Designing a minibinder for a Carboxydocella universal stress protein

The target is a nucleotide-binding universal stress protein of the UspA family, from Carboxydocella.

Target sequence: MKKILIPIDGSEHAQKAALWVKNFFKDFKNVSVTFLHVSDLPKELMPHSYMMESIIEPTLIEEIINEKKEQAFKSVAGVFEDTEIKTEYVNKVGNPAEVIAQVAATENFDLVVIGSRGLGEIKGILLGSVSDRVAHICKRPVLIVK

Starting binder sequence: EEEEEEDDDDNYFLVFDADDDRLTLYRFDDGDVVLRAVDGDDDDFLFLAFFNPDESEETVLSWARFLFRRLRRARRR

Here is the predicted structure of the unmutated complex.
């Protein structure tokens, strides 16, 4: 098992997922981690880009995407610096759960690891809407960690 | 509250159990397959592993053995 996908959003939950992977796999020599940020633009910006306002400045959209991307990457920066784990950072635009599931399948990831707040009894109920949807639609194993 | 758990647990179980670590496999009516890790000492670490309903039982069990083994190694520290 070698390729691990960690979706990140700038929250401490993404950092918890990265630390869990580090602790759980630190003895493996052939582990790679890809941090995936998915920029989910407001639907009013995306669906209406061609309609009435006719002009959407591409650079404004790029600035918003870049700012959120940079925040997310910084939230997990350095976690694997003291390990042999190879890391990669990828940004995509789209619906987060759908993009995560698609990337996991098309890039043949062995495991998707997502951080969660607290796990209740059986339901855990406290899963975020994205992690719940990824767990349901992803064709690859999805690990949700505390 | 116990009855809510039974409603969610009306599928089969498979348990890996050693010392205080327990890994339980649940299969739900909607096809979801979930592997739940419990720390019996009330430490702090639990995880859930979700598998696509189309995953073979052999693949799910292979993951269960792997995750249980890694969980035990992580705790030996």
């Amino acid at each position: 098992m070698k390729k691990i996908l960690i979706p990140i959003d700038g929250s401490e939950h993404a950092q918890k997922a990265a630390l869990w992977v580090k602790n759980f796999f630190k003895d493996f020599k052939n582990v790679s981690v890809t941090f995936l940020h998915v920029s989910d633009l407001p639907k009013e910006l995306m669906p209406h880009s061609y309609m009435m306002e006719s002009i959407i400045e591409p650079t404004l959209i790029e600035e918003i995407i870049n700012e959120k991307k940079e925040q997310a990457f910084k939230s997990v920066a350095g976690v694997f610096e003291d390990t042999e784990i190879k890391t990669e950072y990828v940004n995509k635009v789209g619906n987060p759960a759908e993009v995560i599931a698609q990337v996991a399948a098309t890039e043949n990831f062995d495991l998707v690891v997502i951080g969660s707040r607290g796990l209740g009894e059986i339901k855990g109920i406290l899963l975020g809407s994205v992690s719940d949807r990824v767990a349901h639609i992803c064709k690859r194993p999805v690990l949700i960690v505390k | 509250e116990e009855e809510e758990e039974e409603d969610d647990d009306d599928n089969y179980f498979l348990v890996f159990d050693a010392d205080d670590d327990r890994l339980t496999l649940y299969r739900f009516d909607d096809g979801d397959v979930v592997l739940r890790a419990v720390d019996g000492d009330d430490d702090d670490f639990l995880f859930l592993a979700f598998f696509n309903p189309d995953e073979s039982e052999e693949t799910v069990l292979s993951w269960a053995r792997f995750l249980f083994r890694r969980l035990r190694r992580a705790r030996r520290r």

All structures and binding effects described here are computed predictions, not experimental measurements.

Problem: Are the binder mutations F50I and E55R together a predicted gain, loss or wash against the starting design, our first parent?

Solution: A large predicted loss, so the parent stays. In the parent, F50 sits on the binder's fifth strand, packs against target L127, A135 and I144, and makes a backbone hydrogen bond with target V142. Loop residue E55 grazes target K139. The mutant has no reliable docking position. Reshaping the packing or bringing a positive charge near the lysine could be responsible.

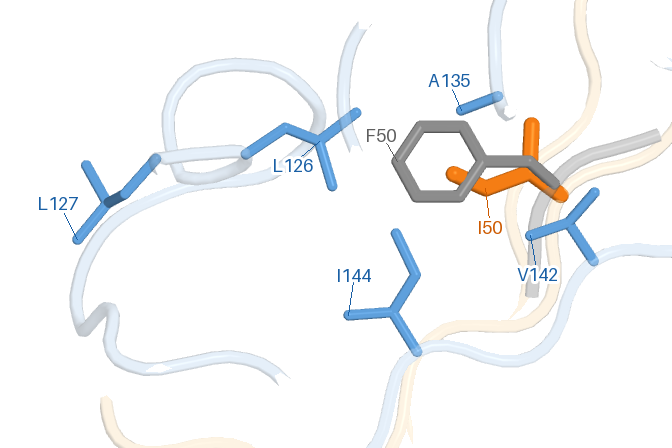
F50I near target L127, A135, V142 and I144, with the old side chain gray, the new one orange and target residues blue. Here and below, any dashes link polar atoms that lie close in one sampled model; a bond that most other predictions lack is treated as absent in the text.

Problem: How does D44A affect predicted binding?

Solution: Very negatively, and it is dropped. Binder loop residue D44 only brushes target K146, yet with alanine the complex cannot be placed confidently. Lost charge attraction may contribute, but so faint a contact does not explain the size of the effect.

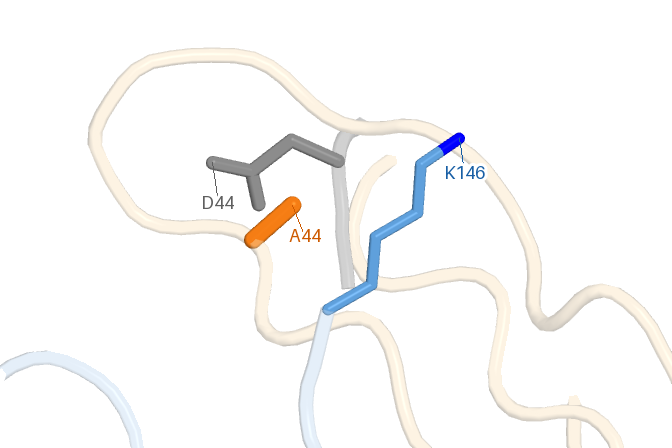
D44A beside target K146.

Problem: Is the combination of D32E, F50R, F66V and A74D predicted to be beneficial, detrimental or neutral?

Solution: Strongly detrimental, so none is kept. In the parent, strand residue D32 lies at the edge of target H136, while the binder's helix puts F66 against target F25 and F28, and A74 against target F24. No convincing complex emerges after mutation. Charges at 50 and 74 and a smaller side chain at 66 could all spoil nonpolar packing, but their effects cannot be separated.

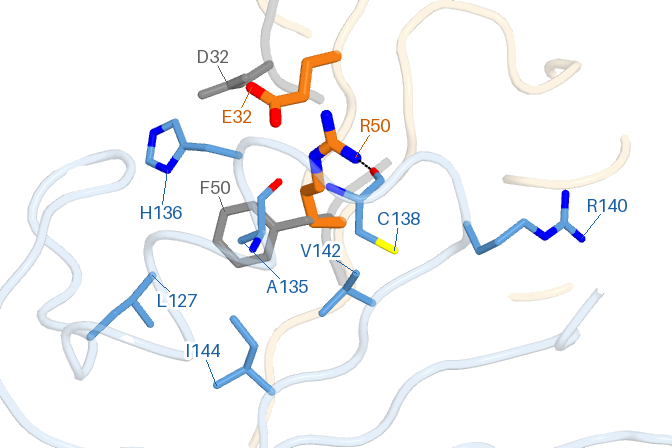
F50R and D32E, with target L127, A135, H136, V142 and I144.

Problem: Is the design with F51W and F66L a stronger or weaker predicted binder than the parent?

Solution: Much weaker in the model, which finds no dependable binding arrangement. The parent stays. Its strand residue F51 rests on target P141, and F66 meets target F25 and F28. Both replacements are hydrophobic, which suggests that size and shape matter at one or both sites.

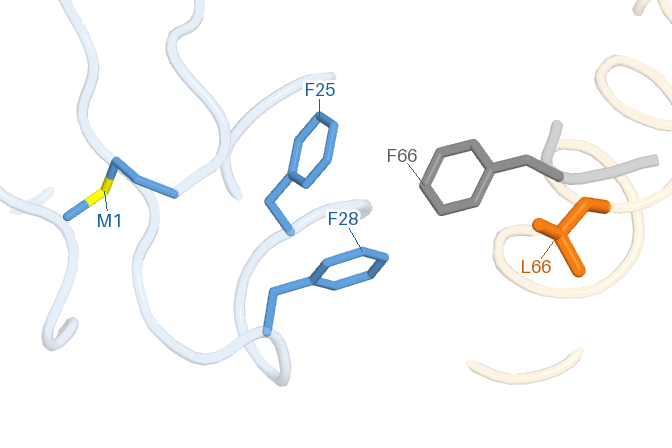
F66L near target M1, F25 and F28.

Problem: Which better describes the D54E design: a stronger predicted binder than the parent, or a weaker one?

Solution: A stronger predicted binder, and it becomes the parent. Neither aspartate nor the longer glutamate at this binder loop position touches the target consistently. Elsewhere, binder R77 is no longer close to the like charge of target K26, but binder L71 loses its packing on target F24. The contacts offer no clear explanation for the gain.

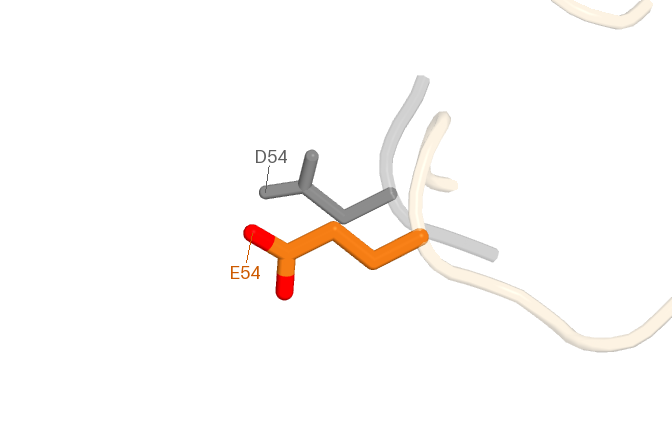
D54E, with no target residue close enough to draw.

Problem: Would F51M with R70K be expected to tighten or loosen the grip on the target?

Solution: Loosen it greatly, according to the prediction, so both are discarded. The parent's helix residue R70 hydrogen-bonds to the backbone of target F24, packs against target F24 and F28, and forms a salt bridge with target D27. The mutant's placement is uncertain. Lysine keeps the charge but lacks arginine's flat, multiply hydrogen-bonding tip, while methionine removes the ring that lies on target P141. Either could matter.

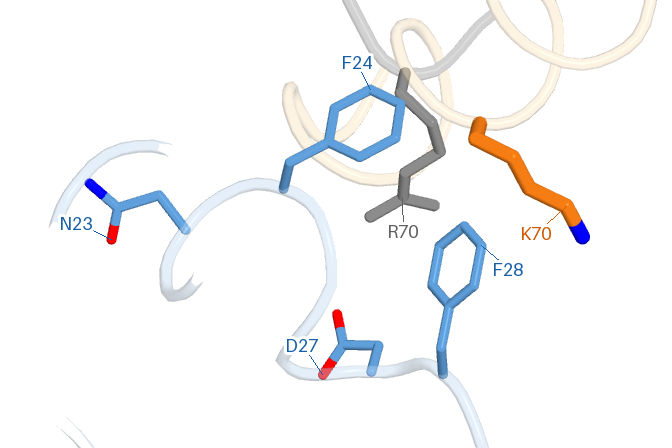
R70K among target N23, F24, D27 and F28.

Problem: A quick check on A49V with L67F: predicted gain, loss or wash?

Solution: A predicted loss, and the parent stays. On the binder strand, V49 packs on target L143, which alanine hardly reached. On the helix, F67 keeps leucine's contact with target F24 and also reaches L143. However, the binder shifts, and its D44 loses a salt bridge with target K146. That disturbance may outweigh the added packing.

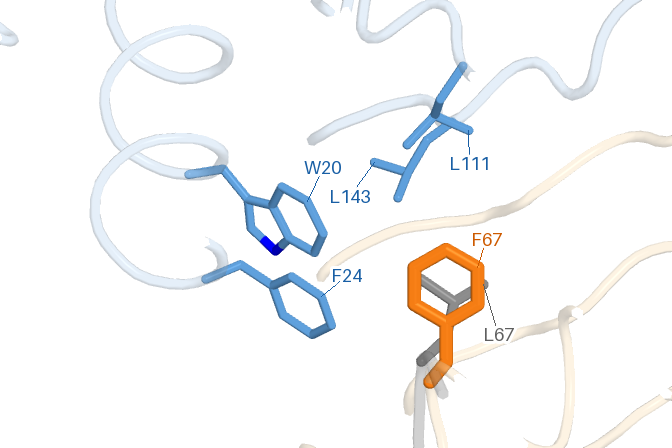
L67F near target W20, F24, L111 and L143.

Problem: How is predicted binding affected by L48E with L71T?

Solution: Negatively, so neither is kept. Binder strand position 48 retains its backbone hydrogen bond with target I144, but now sets a charged glutamate against target I122 and I125, where leucine packed on I125. Helix position 71 only skims target F24 with either side chain. Binder F47 also loses contact with target W20. Poorer nonpolar packing is a plausible cause, despite a new hydrogen bond from binder R36 to the backbone of target G120.

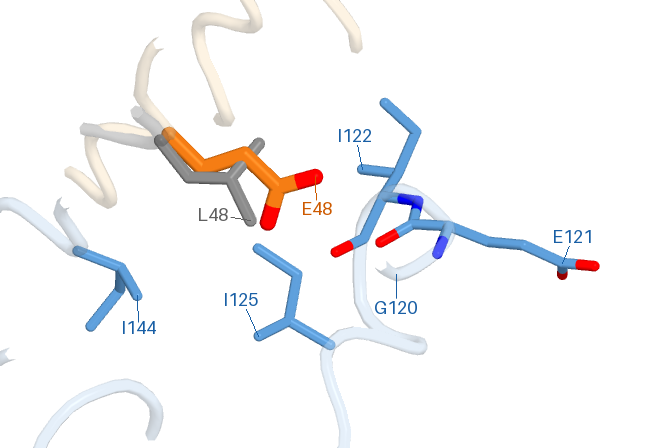
L48E near target G120, I122, I125 and I144.

Problem: Choose one label for the predicted effect of A49V, N52P, E55M and L67F together: beneficial, detrimental or neutral.

Solution: Beneficial, and all four enter the parent. Binder V49 and F67 again reach target L143. In the binder loop, P52 adds target R140 to asparagine's contact with K139, and M55 packs on target P141, where glutamate had no lasting contact. Binder E54 now forms a salt bridge with target K139. Since A49V and L67F alone were unfavorable, the loop mutations together appear to make the difference, perhaps by seating the loop more closely.

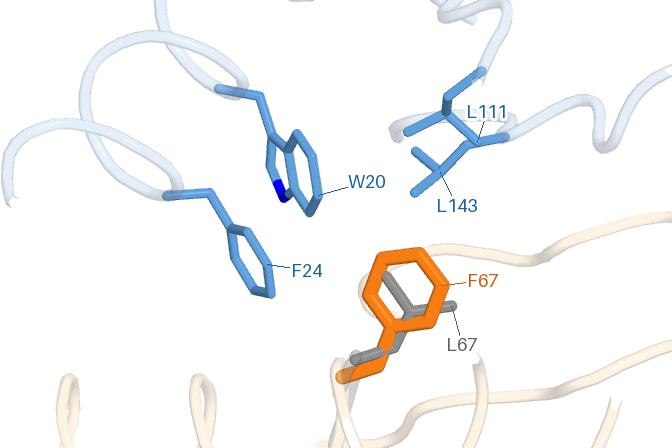
L67F with target W20, F24, L111 and L143.

Problem: Does F50N with R73Y give a stronger or weaker predicted binder than the parent?

Solution: Neither; it is predicted to be about on par, and the parent stays. Binder N50 gives up packing on target I144, but keeps its backbone bond to target V142, still touches A135 and hydrogen-bonds to that residue's backbone. On the helix, Y73 replaces arginine's salt bridge to target D27 with a hydrogen bond. The new polar contacts may offset what is lost, so position 50 need not always be aromatic.

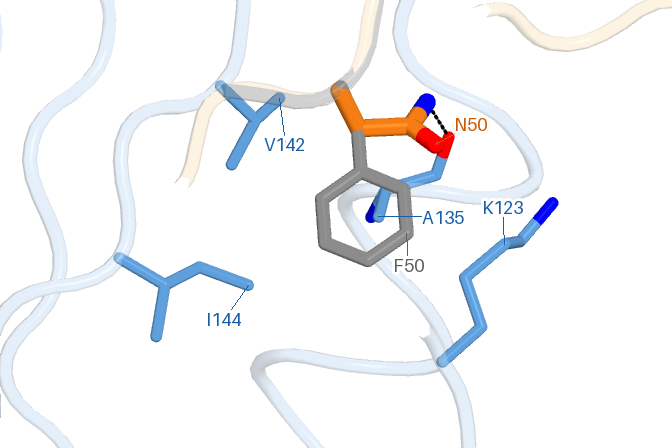
F50N near target K123, A135, V142 and I144.

Problem: Which better describes the design with D17R and L48E: a stronger predicted binder or a weaker one?

Solution: Neither; its modelled binding is equivalent, and the parent is retained. Binder position 17, on the second strand, makes no stable target contact either way. E48 keeps the backbone bond to target I144 and trades leucine's contact with I125 for target K123 and G124, including a hydrogen bond to the G124 backbone. Glutamate thus seems tolerable here, perhaps when it finds a polar partner.

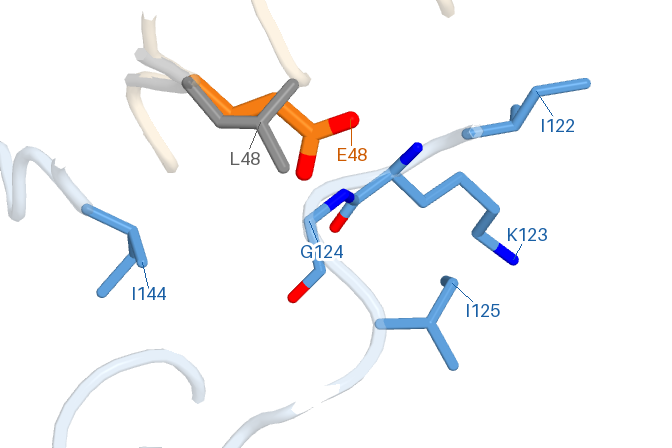
L48E beside target K123, G124, I125 and I144.

Problem: Would F47Y with W63R tighten or loosen the predicted grip?

Solution: Loosen it sharply in the model, so both are dropped. In the parent, strand residue F47 packs on target W20 and L143, and helix residue W63 covers target D110, L111 and P141. The mutant does not dock convincingly. Tyrosine adds a hydroxyl in nonpolar surroundings, and arginine removes a broad aromatic surface; either may be costly.

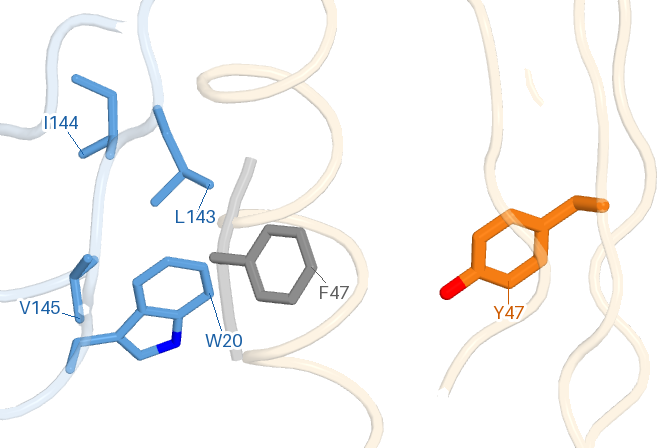
F47Y laid onto the parent's pose, with target W20, L143, I144 and V145.

Problem: Is P52A a predicted gain, loss or wash?

Solution: A predicted wash, so proline stays. Alanine in this binder loop still packs on target K139 but loses R140, which binder M55 picks up. Proline's rigid ring appears dispensable in this parent.

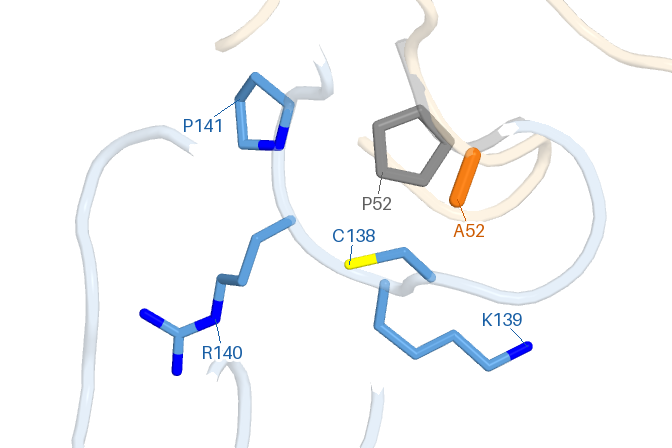
P52A near target C138, K139, R140 and P141.

Problem: How does predicted binding respond to L14A with A74L?

Solution: Positively, and this design becomes the parent. Binder strand position 14 has no persistent target contact before or after. On the helix, A74 no longer made steady contact, whereas the longer L74 reaches target F24. Binder L71 also regains F24, and binder F67 adds target L111. Fuller hydrophobic packing is a likely explanation, although L14A may contribute indirectly.

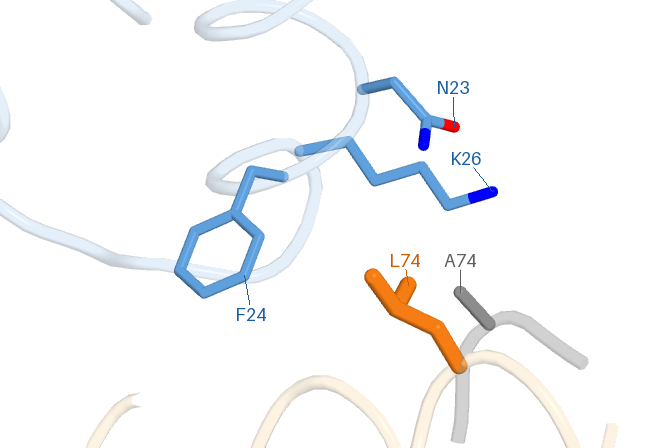
A74L near target N23, F24 and K26.

Problem: Which label fits the predicted effect of F51A: beneficial, detrimental or neutral?

Solution: Strongly detrimental, so phenylalanine stays. Binder F51 lies against target P141, whereas alanine makes no sustained target contact. Aromatic rings pack well on proline, and this lone mutation suggests the pairing is important. The earlier tryptophan and methionine designs also fared badly, though each carried another mutation.

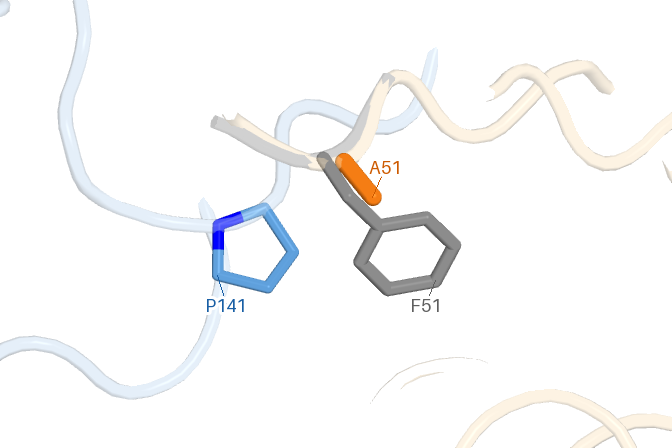
F51A beside target P141.

Problem: Is the R77Q design a stronger or weaker predicted binder than the parent?

Solution: Neither; the prediction is about level, and arginine stays. At the binder's C-terminus, R77 sits near the positive charge of target K26. Glutamine removes that pairing and hydrogen-bonds to target K26 and D27. The chemistry looks better, but contacts at a presumably mobile chain end may be worth little.

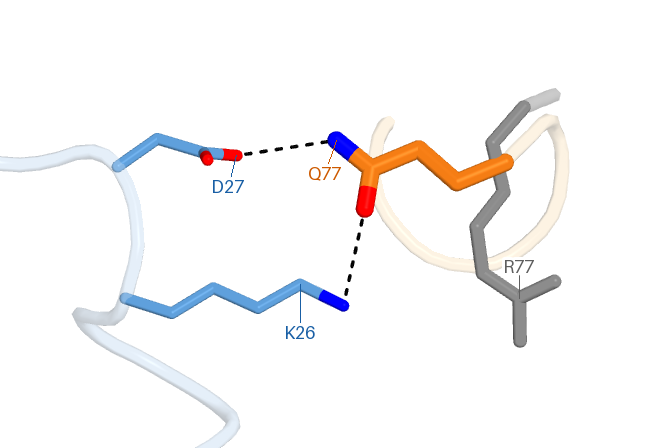
R77Q near target K26 and D27.

Problem: Which better describes the design with F47Y and F67D: a stronger predicted binder or a weaker one?

Solution: A far weaker predicted binder, with no trustworthy bound arrangement, so the parent stays. Its F47 packs on target W20 and L143, and its F67 on target F24, L111 and L143. Aspartate would put a charge into that hydrophobic patch. Both designs containing F47Y fare badly, but neither tests it alone.

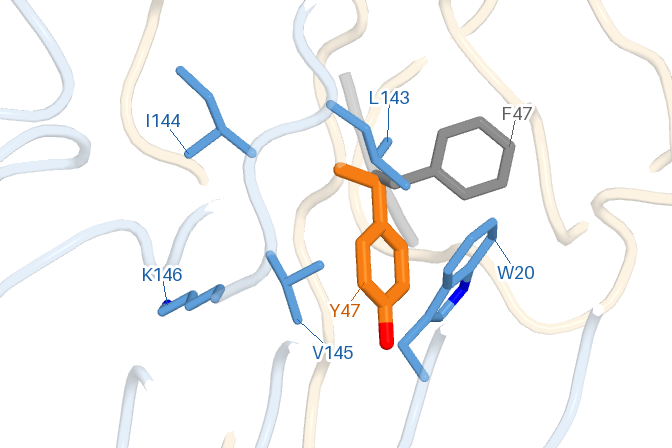
F47Y near target W20, L143, V145 and K146.

The best design overall carries L14A, A49V, N52P, D54E, E55M, L67F and A74L. It is predicted to bind far better than the starting design, with a confidently modelled interface.

Final binder sequence: EEEEEEDDDDNYFAVFDADDDRLTLYRFDDGDVVLRAVDGDDDDFLFLVFFPPEMSEETVLSWARFFFRRLRRLRRR

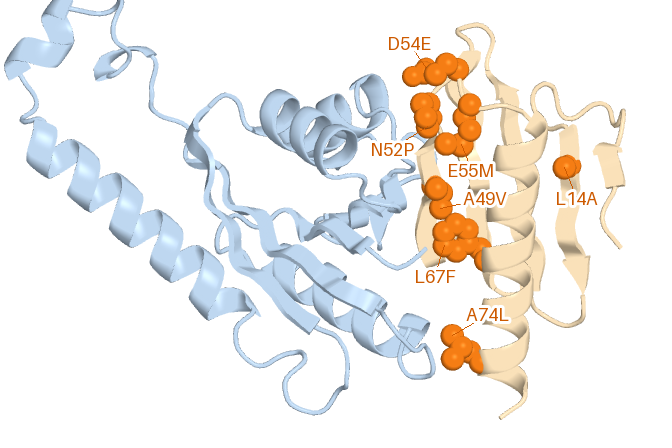
The final complex, with the target pale blue, the binder pale orange and side chains that differ from the start as orange spheres.

The predictions favor a binder strand paired with the target's last strand, through backbone hydrogen bonds from binder 46, 48 and 50 to target K146, I144 and V142. The clearest side-chain preference is phenylalanine at binder 51, against target P141. The best design also keeps F47 on target W20 and L143, and W63 on target D110 and P141. Binder positions 48 and 50 can accept polar residues in some settings, apparently when these find hydrogen bonds.

On the binder helix, the predictions favor large hydrophobic side chains around target F24: F66, F67, L71 and L74, with R70 bridging to target D27. Extra bulk at binder 49 and 67 is favored only alongside the loop mutations, which leave P52 and M55 against target K139 to P141 and let E54 pair with K139.

The predictions argue against alanine at binder 44 or 51. With less certainty, because the mutations came in groups, they also discourage charges at 63, 67 or 74, smaller side chains at 66, lysine at 70 and a hydroxyl at 47.